# Designing a minibinder for a cyclophilin-like domain

The target is a cyclophilin-like domain-containing protein from Bacteroidota: MKIRIQQNKVRYRLSKSDVAQLAAEGYLEEKTTFPQGQLTYALQSLPDTDSLSASFENQQITIYIPESFAKTWPDNNVVGTDFHMPLNAGDSLYILVEKDFKCLDNDAEDQSDNYENPNQTC

The starting binder has 72 residues: SLLEELIEFFDARIEFLAERNPKIRKKGEKAVKKLKKKMRKIIRKKMKKIPDIEDLVDSLYDEIDDLIENVQ

Predicted complex (target, then binder):
């Protein structure tokens, strides 16, 4: 899972396996270790919500995503979901959770193994 | 082919982002088609310059964001 933070926008890009784990387990995280501690960014499904939200606590960014979206997402063609989460004074945080570019292993296609080799992993 | 997969992926992404942009929605399907044509040219150009697929995809994500934001 990849994170991008720019201005007042937070974006998660999920691989095929990340999307499957979210649907099956309802949670995934990535950690970056520094000498003083760890930064965590996580994605968690919730059963009783219909929009994205985010929190930042204890060196952890968490995006919350509707379980109804997450459960069916591995099996559909939906690019992702987004939300403008309201903040104080009319400000908002833009949250986008989306599928990353699909890499397909094409193990059966040795004859097509040229400069544009499709046998890649995500 | 990798080119066809990238075009398909980013065409769908342009549709997703365009639907959520009021300026692009007002301009309609003609504007979306123009954005797709521009993005396809960028994909072809960057595939020749960037051999690593993760770096290529990251660069294409930056380009699509710039395209969407710069619509007048």
């Amino acid at each position: 899972m990849k994170i991008r933070i720019q201005q007042n926008k937070v974006r998660y890009r999920l691989s095929k396996s990340d999307v499957a784990q979210l649907a099956a387990e309802g949670y995934l995280e990535e950690k970056t270790t520094f000498p003083q501690g760890q930064l965590t960014y996580a994605l968690q499904s919730l059963p009783d919500t219909d929009s994205l939200s985010a929190s930042f606590e204890n060196q952890q960014i968490t995006i919350y995503i509707p379980e109804s979206f997450a459960k069916t997402w591995p099996d559909n063609n939906v690019v992702g979901t987004d939300f403008h989460m309201p903040l104080n004074a009319g400000d908002s945080l833009y949250i986008l959770v989306e599928k990353d570019f699909k890499c397909l292993d094409n193990d059966a296609e040795d004859q097509s193994d040229n400069y544009e080799n499709p046998n890649q992993t995500c | 082919s990798l080119l066809e997969e990238l075009i398909e992926f980013f065409d769908a992404r342009i549709e997703f982002l365009a639907e959520r942009n009021p300026k692009i929605r007002k301009k309609g399907e003609k504007a979306v088609k123009k954005l797709k044509k521009k993005m396809r040219k960028i994909i072809r150009k960057k595939m020749k310059k960037i051999p690593d697929i993760e770096d290529l995809v990251d660069s294409l994500y930056d380009e699509i964001d710039d395209l969407i934001e710069n619509v007048q």

The site spans target strands bearing K2, R4, K9, R11 and R13, a neighbouring patch around V79, L96 and E98, and a loop containing F101. The binder meets it with helices 1 and 4. Structures and outcomes are all computed, not measured, with each effect inferred by comparing predicted interfaces. Each step mutates the incumbent, the best design so far.

## Where the helices meet the strands

Problem: Binder L17, in helix 1, has no steady target contact. Assess whether L17→F is likely to gain or lose affinity.

Solution: Likely to gain, and this becomes the incumbent. F17 packs against target L96, and binder V57 gains contact with target L104. The larger ring probably reaches a hydrophobic surface that leucine misses.

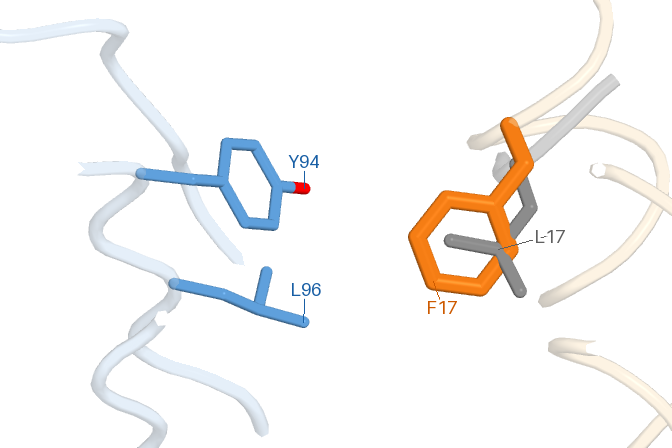
L17→F near target Y94 and L96, with the old side chain gray, the new one orange and target residues blue. These views use one predicted model apiece and draw its polar contacts as dashes; the discussion ignores those that don't recur across predictions.

Problem: Binder Y61, in helix 4, lies against target R13 and hydrogen-bonds to target D100. Is Y61→F likely to harm binding?

Solution: Yes, likely very harmful, so Y61 stays. F61 touches both residues but cannot form the hydrogen bond. The pose shifts, salt bridges rearrange, and binder V57 loses target L104. The hydroxyl may help position this particular design.

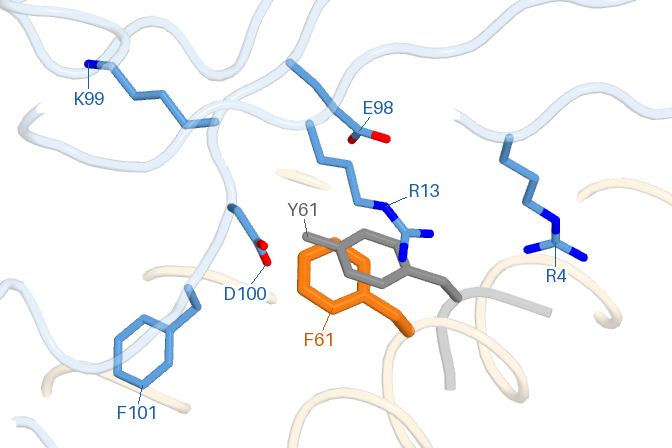
Y61→F with target R13, K99, D100 and F101.

Problem: Binder F16, in helix 1, covers target V79, G80, T81, D82 and L96. Binder I53, in helix 4, grazes target F101 and L104. Would a variant with F16→Y and I53→K bind better or worse than the incumbent?

Solution: Worse, by prediction, and neither is kept. Y16 hydrogen-bonds to target D82 but leaves T81 and L96, while K53 forms a salt bridge with target D105. The pose shifts. The new polar contacts may not repay the lost packing, though this step cannot separate the mutations.

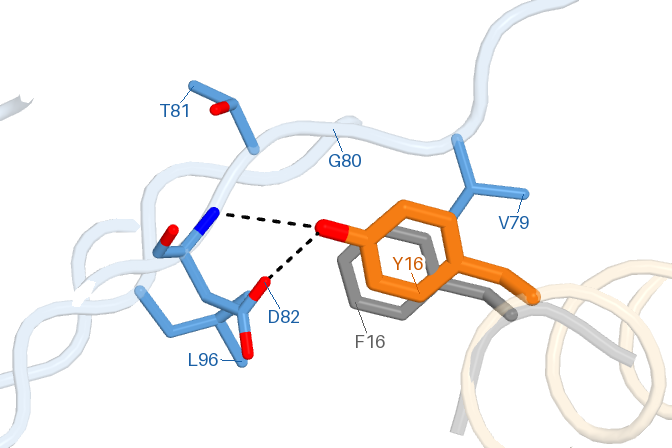
F16→Y with target V79, G80, T81, D82 and L96.

Problem: Binder F17 rests on target L96. Does F17→V help or harm binding?

Solution: It harms predicted binding, so F17 stays. Valine, like the original leucine, makes no steady contact, suggesting that this position needs a long reach.

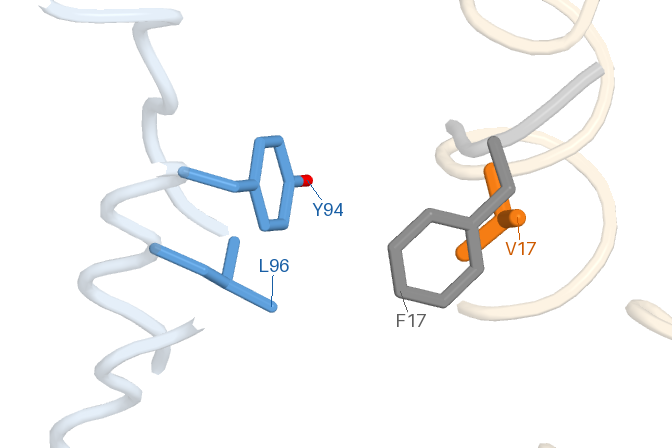
F17→V near target Y94 and L96.

## Along the target's F101 loop

Problem: Binder M39, in helix 3, has no steady target contact, and binder I53 only skims target F101 and L104. Do M39→Q and I53→L together strengthen binding?

Solution: Yes, stronger binding is predicted, and both enter the incumbent. Q39 makes no steady contact, while L53 settles against target L104. Binder E54 and D58 gain salt bridges with target K2, and binder Y61 gains a hydrogen bond to the backbone of target F101. Leucine's fit is a plausible cause, but neither mutation is tested alone.

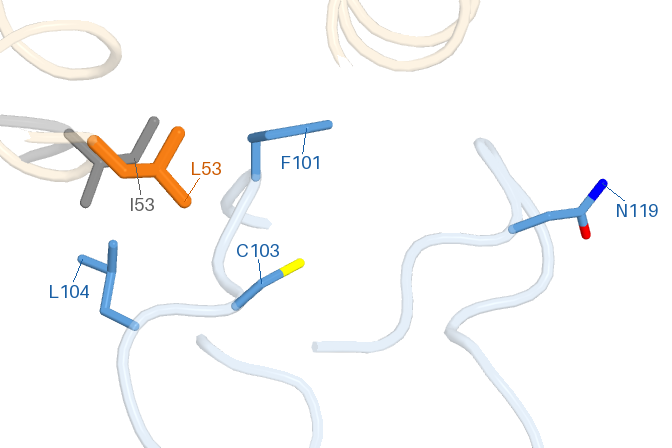
I53→L with target F101, C103 and L104.

Problem: Binder L53 sits against target L104. Is the L53→Y variant going to bind worse?

Solution: Yes, it is expected to, and L53 stays. Y53 lies against target F101 and Q120 instead, the pose moves, and binder E54 also loses contact with target L104. The ring may be too bulky for leucine's place.

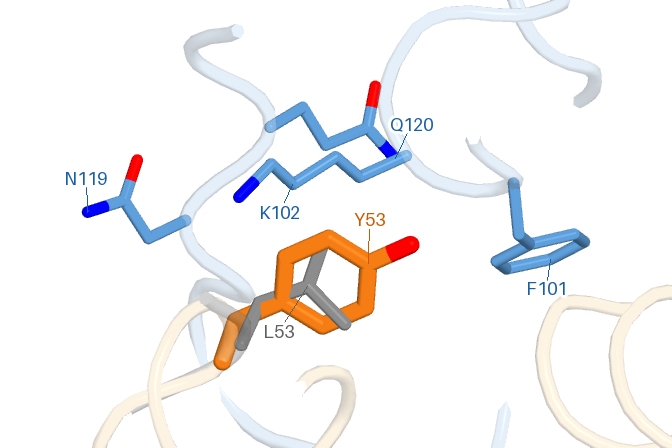
L53→Y near target F101, K102 and Q120, with the old binder overlaid on the new pose.

Problem: Binder L6, in helix 1, touches target F101, and binder L53 touches target L104. Assess whether L6→A with L53→E is likely to gain or lose affinity.

Solution: Likely to lose, so the incumbent stands. A6 still meets target F101, but E53 leaves L104 and merely brushes target K102. Contacts along helix 1 also rearrange. A smaller side chain at 6 and a charge at 53 could each weaken hydrophobic packing.

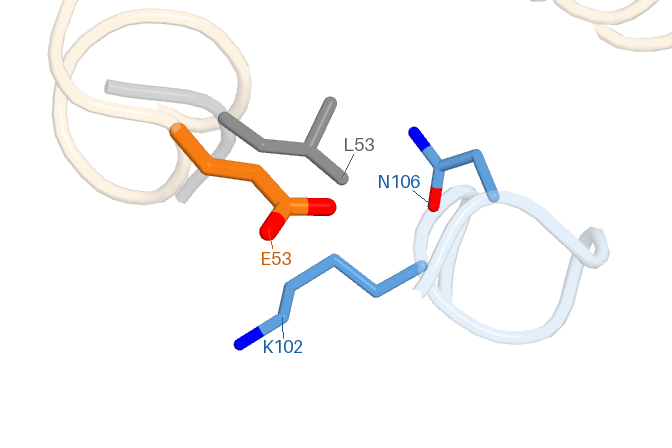
L53→E near target K102 and N106, with the old binder overlaid on the new pose.

Problem: Binder Y61 lies against target R13 and now hydrogen-bonds to the backbone of target K99 and F101. Is Y61→F likely to harm binding in this incumbent?

Solution: No, likely beneficial, and F61 is carried forward. The ring stays on target R13 without the hydrogen bonds. The same mutation fared far worse before Q39 and L53 arrived. Perhaps L53 now steadies the pose and makes the hydroxyl dispensable, but the contacts do not explain the gain.

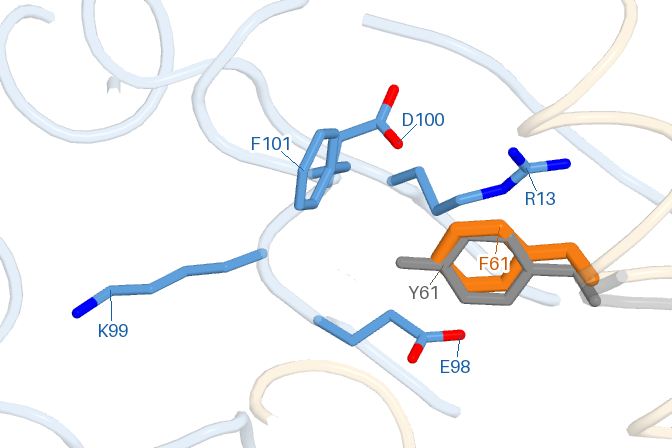
Y61→F with target R13, K99, D100 and F101.

## Helix 4's acidic face and helix 1

Problem: Binder D66, in helix 4, makes only glancing contact with target R4. Would a D66→Q variant bind better or worse?

Solution: Neither; predicted binding is about the same, and D66 stays. Q66 has no steady contact, and binder D65 loses its salt bridge to target R4. The charge at 66 seems peripheral.

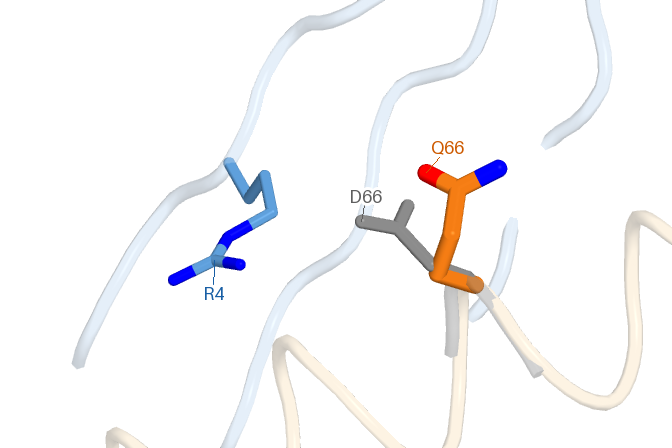
D66→Q near target R4.

Problem: Binder L6 touches target F101, and binder E69, in helix 4, forms salt bridges with target K9 and R11. Do L6→V and E69→L together help or harm binding?

Solution: They harm predicted binding severely, and both are dropped. The model cannot place this variant with confidence. Leucine cannot pair with the positive charges, and valine is shorter than L6 and less suited to a helix, so either mutation could be responsible.

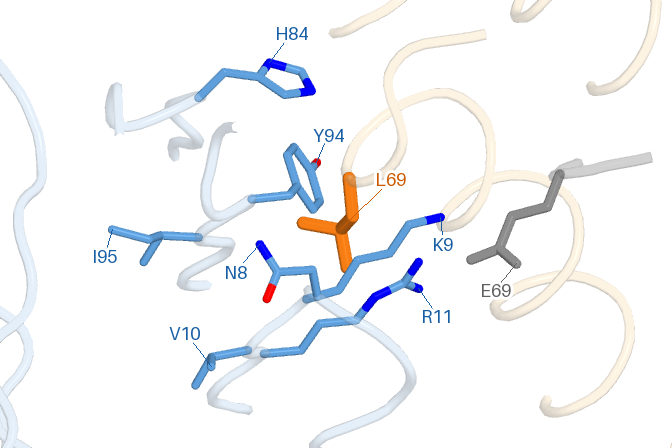
E69→L near target K9, R11 and Y94, with the variant overlaid on the earlier design's pose.

Problem: Binder F16 spans target V79 through D82, along with L96. Does F16→Y alone bring stronger binding?

Solution: No, predicted binding weakens, and F16 stays. Y16 again hydrogen-bonds to the side chain and backbone of target D82 and loses T81 and L96. Binder L53 also loses target L104. Accommodating the hydroxyl probably draws the ring out of its snug fit.

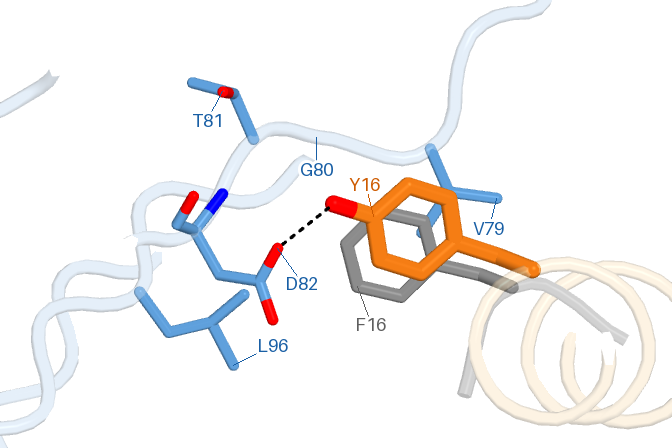
F16→Y with target V79, G80, T81, D82 and L96.

Problem: Binder S1, in the N-terminal loop, has no steady target contact. Is the S1→G variant going to bind worse?

Solution: No, about equally in the model, and S1 stays. G1 just grazes target D107, so this end seems to contribute little.

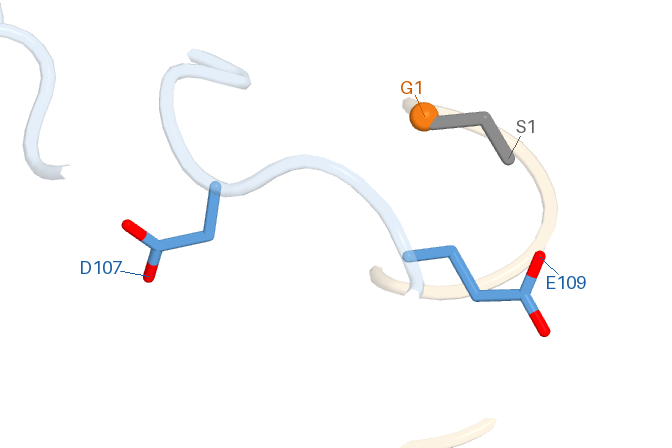
S1→G near target D107 and E109, with the old binder overlaid on the new pose.

## Around target R4, E98 and F101

Problem: Binder D58, in helix 4, forms salt bridges with target K2 and R13. Assess whether D58→M is likely to gain or lose affinity.

Solution: Likely to lose a great deal, so D58 stays. No reliable pose emerges, probably because methionine leaves those positive charges without this acidic partner.

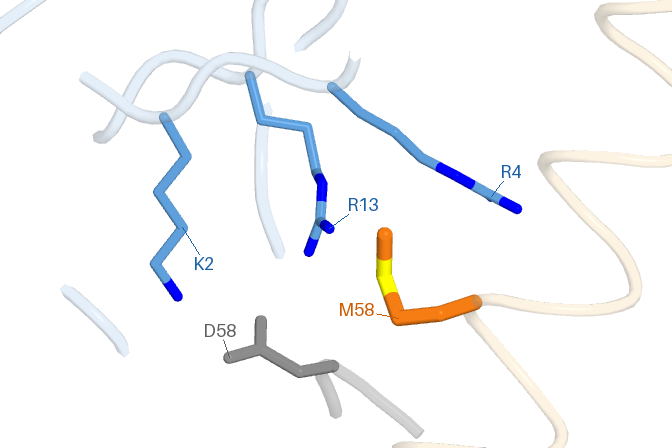
D58→M near target K2, R4 and R13, with the variant overlaid on the earlier design's pose.

Problem: Binder R13, in helix 1, forms a salt bridge with target E98 but lies near the like charge of target R11. Is R13→T likely to harm binding?

Solution: Yes, likely very harmful, and the arginine stays. The variant's placement is uncertain. The bridge to target E98 apparently matters more than any repulsion, and threonine is short and uncharged.

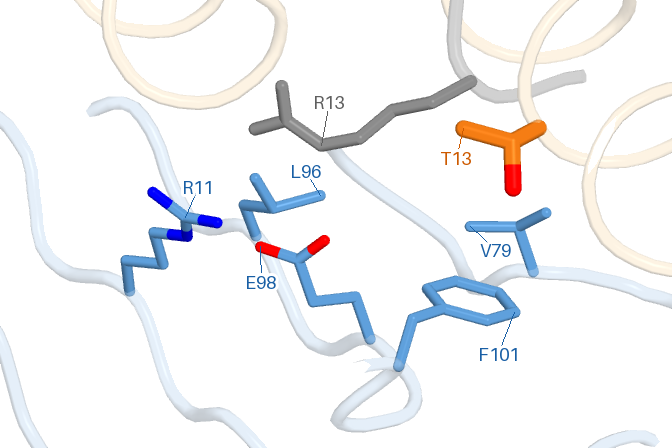
Binder R13→T with target R11, L96, E98 and F101.

Problem: Binder D62, in helix 4, pairs with target R4. Would a D62→M variant bind better or worse?

Solution: Far worse, by prediction, so D62 stays. The model finds no convincing arrangement for the complex. Target R4 appears to need an acid here, unlike at nearby binder position 66.

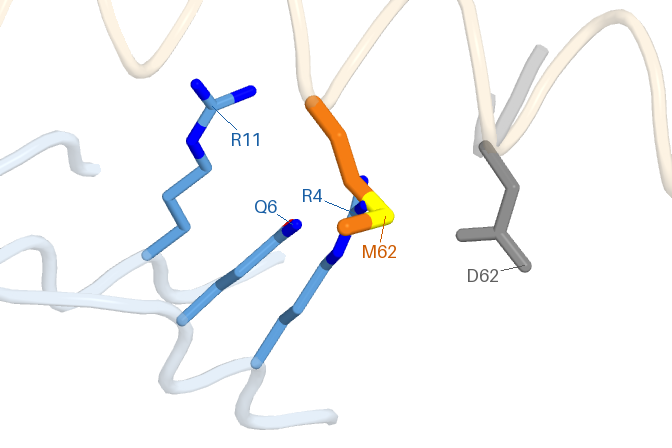
D62→M near target R4, Q6 and R11, with the variant overlaid on the earlier design's pose.

Problem: Binder F9, in helix 1, packs against target D100 and F101. Does F9→I help or harm binding?

Solution: It harms predicted binding greatly, and F9 stays. The variant has no dependable pose. Isoleucine is hydrophobic too, but probably cannot replace the ring's broad, flat contact with the loop.

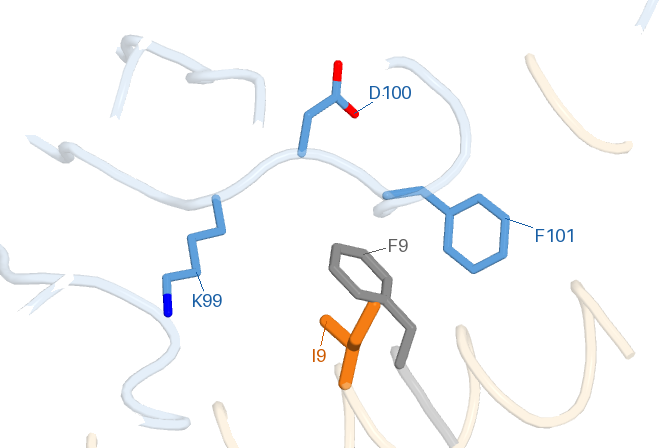
F9→I near target K99, D100 and F101, with the variant overlaid on the earlier design's pose.

## What this target wants

The best design carries L17→F, M39→Q, I53→L and Y61→F, and is predicted to bind far better than the start, with a confidently modelled interface: SLLEELIEFFDARIEFFAERNPKIRKKGEKAVKKLKKKQRKIIRKKMKKIPDLEDLVDSLFDEIDDLIENVQ

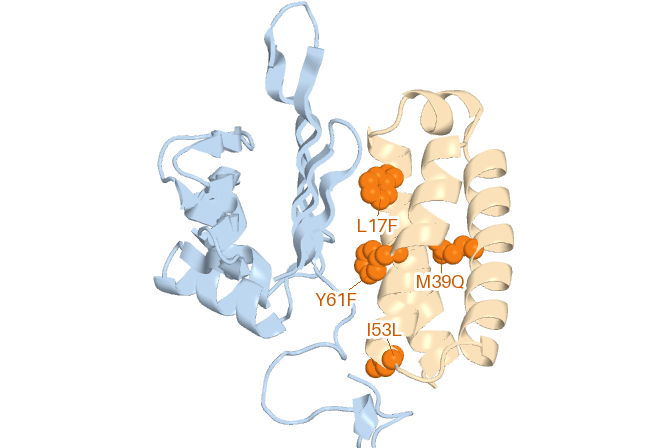
The final complex, with the target pale blue, the binder pale orange and the side chains that differ from the start as orange spheres.

The predictions favor two hydrophobic patches. In one, binder F9 joins L2, L6 and V57 around target F101, while binder L53 and V57 meet target L104. In the other, binder F16 covers target V79 through D82, and both F16 and F17 reach target L96. Binder position 61 holds an aromatic ring against target R13, with phenylalanine preferred only once Q39 and L53 are present.

They also favor complementary charges. Binder D58 pairs with target K2 and R13, binder D62 with target R4, and binder R13 with target E98. Binder E54, D65 and E69 extend the acidic face, and binder R20 meets target D82, though none of these four is tested alone. Binder positions 1 and 66 tolerate the mutations tried.

The predictions argue against removing the charges at binder 13, 58 and 62, shrinking the rings at 9 and 17, or placing tyrosine at 16 or 53. Charges at 53 also look unfavorable, though they appear only in paired mutations.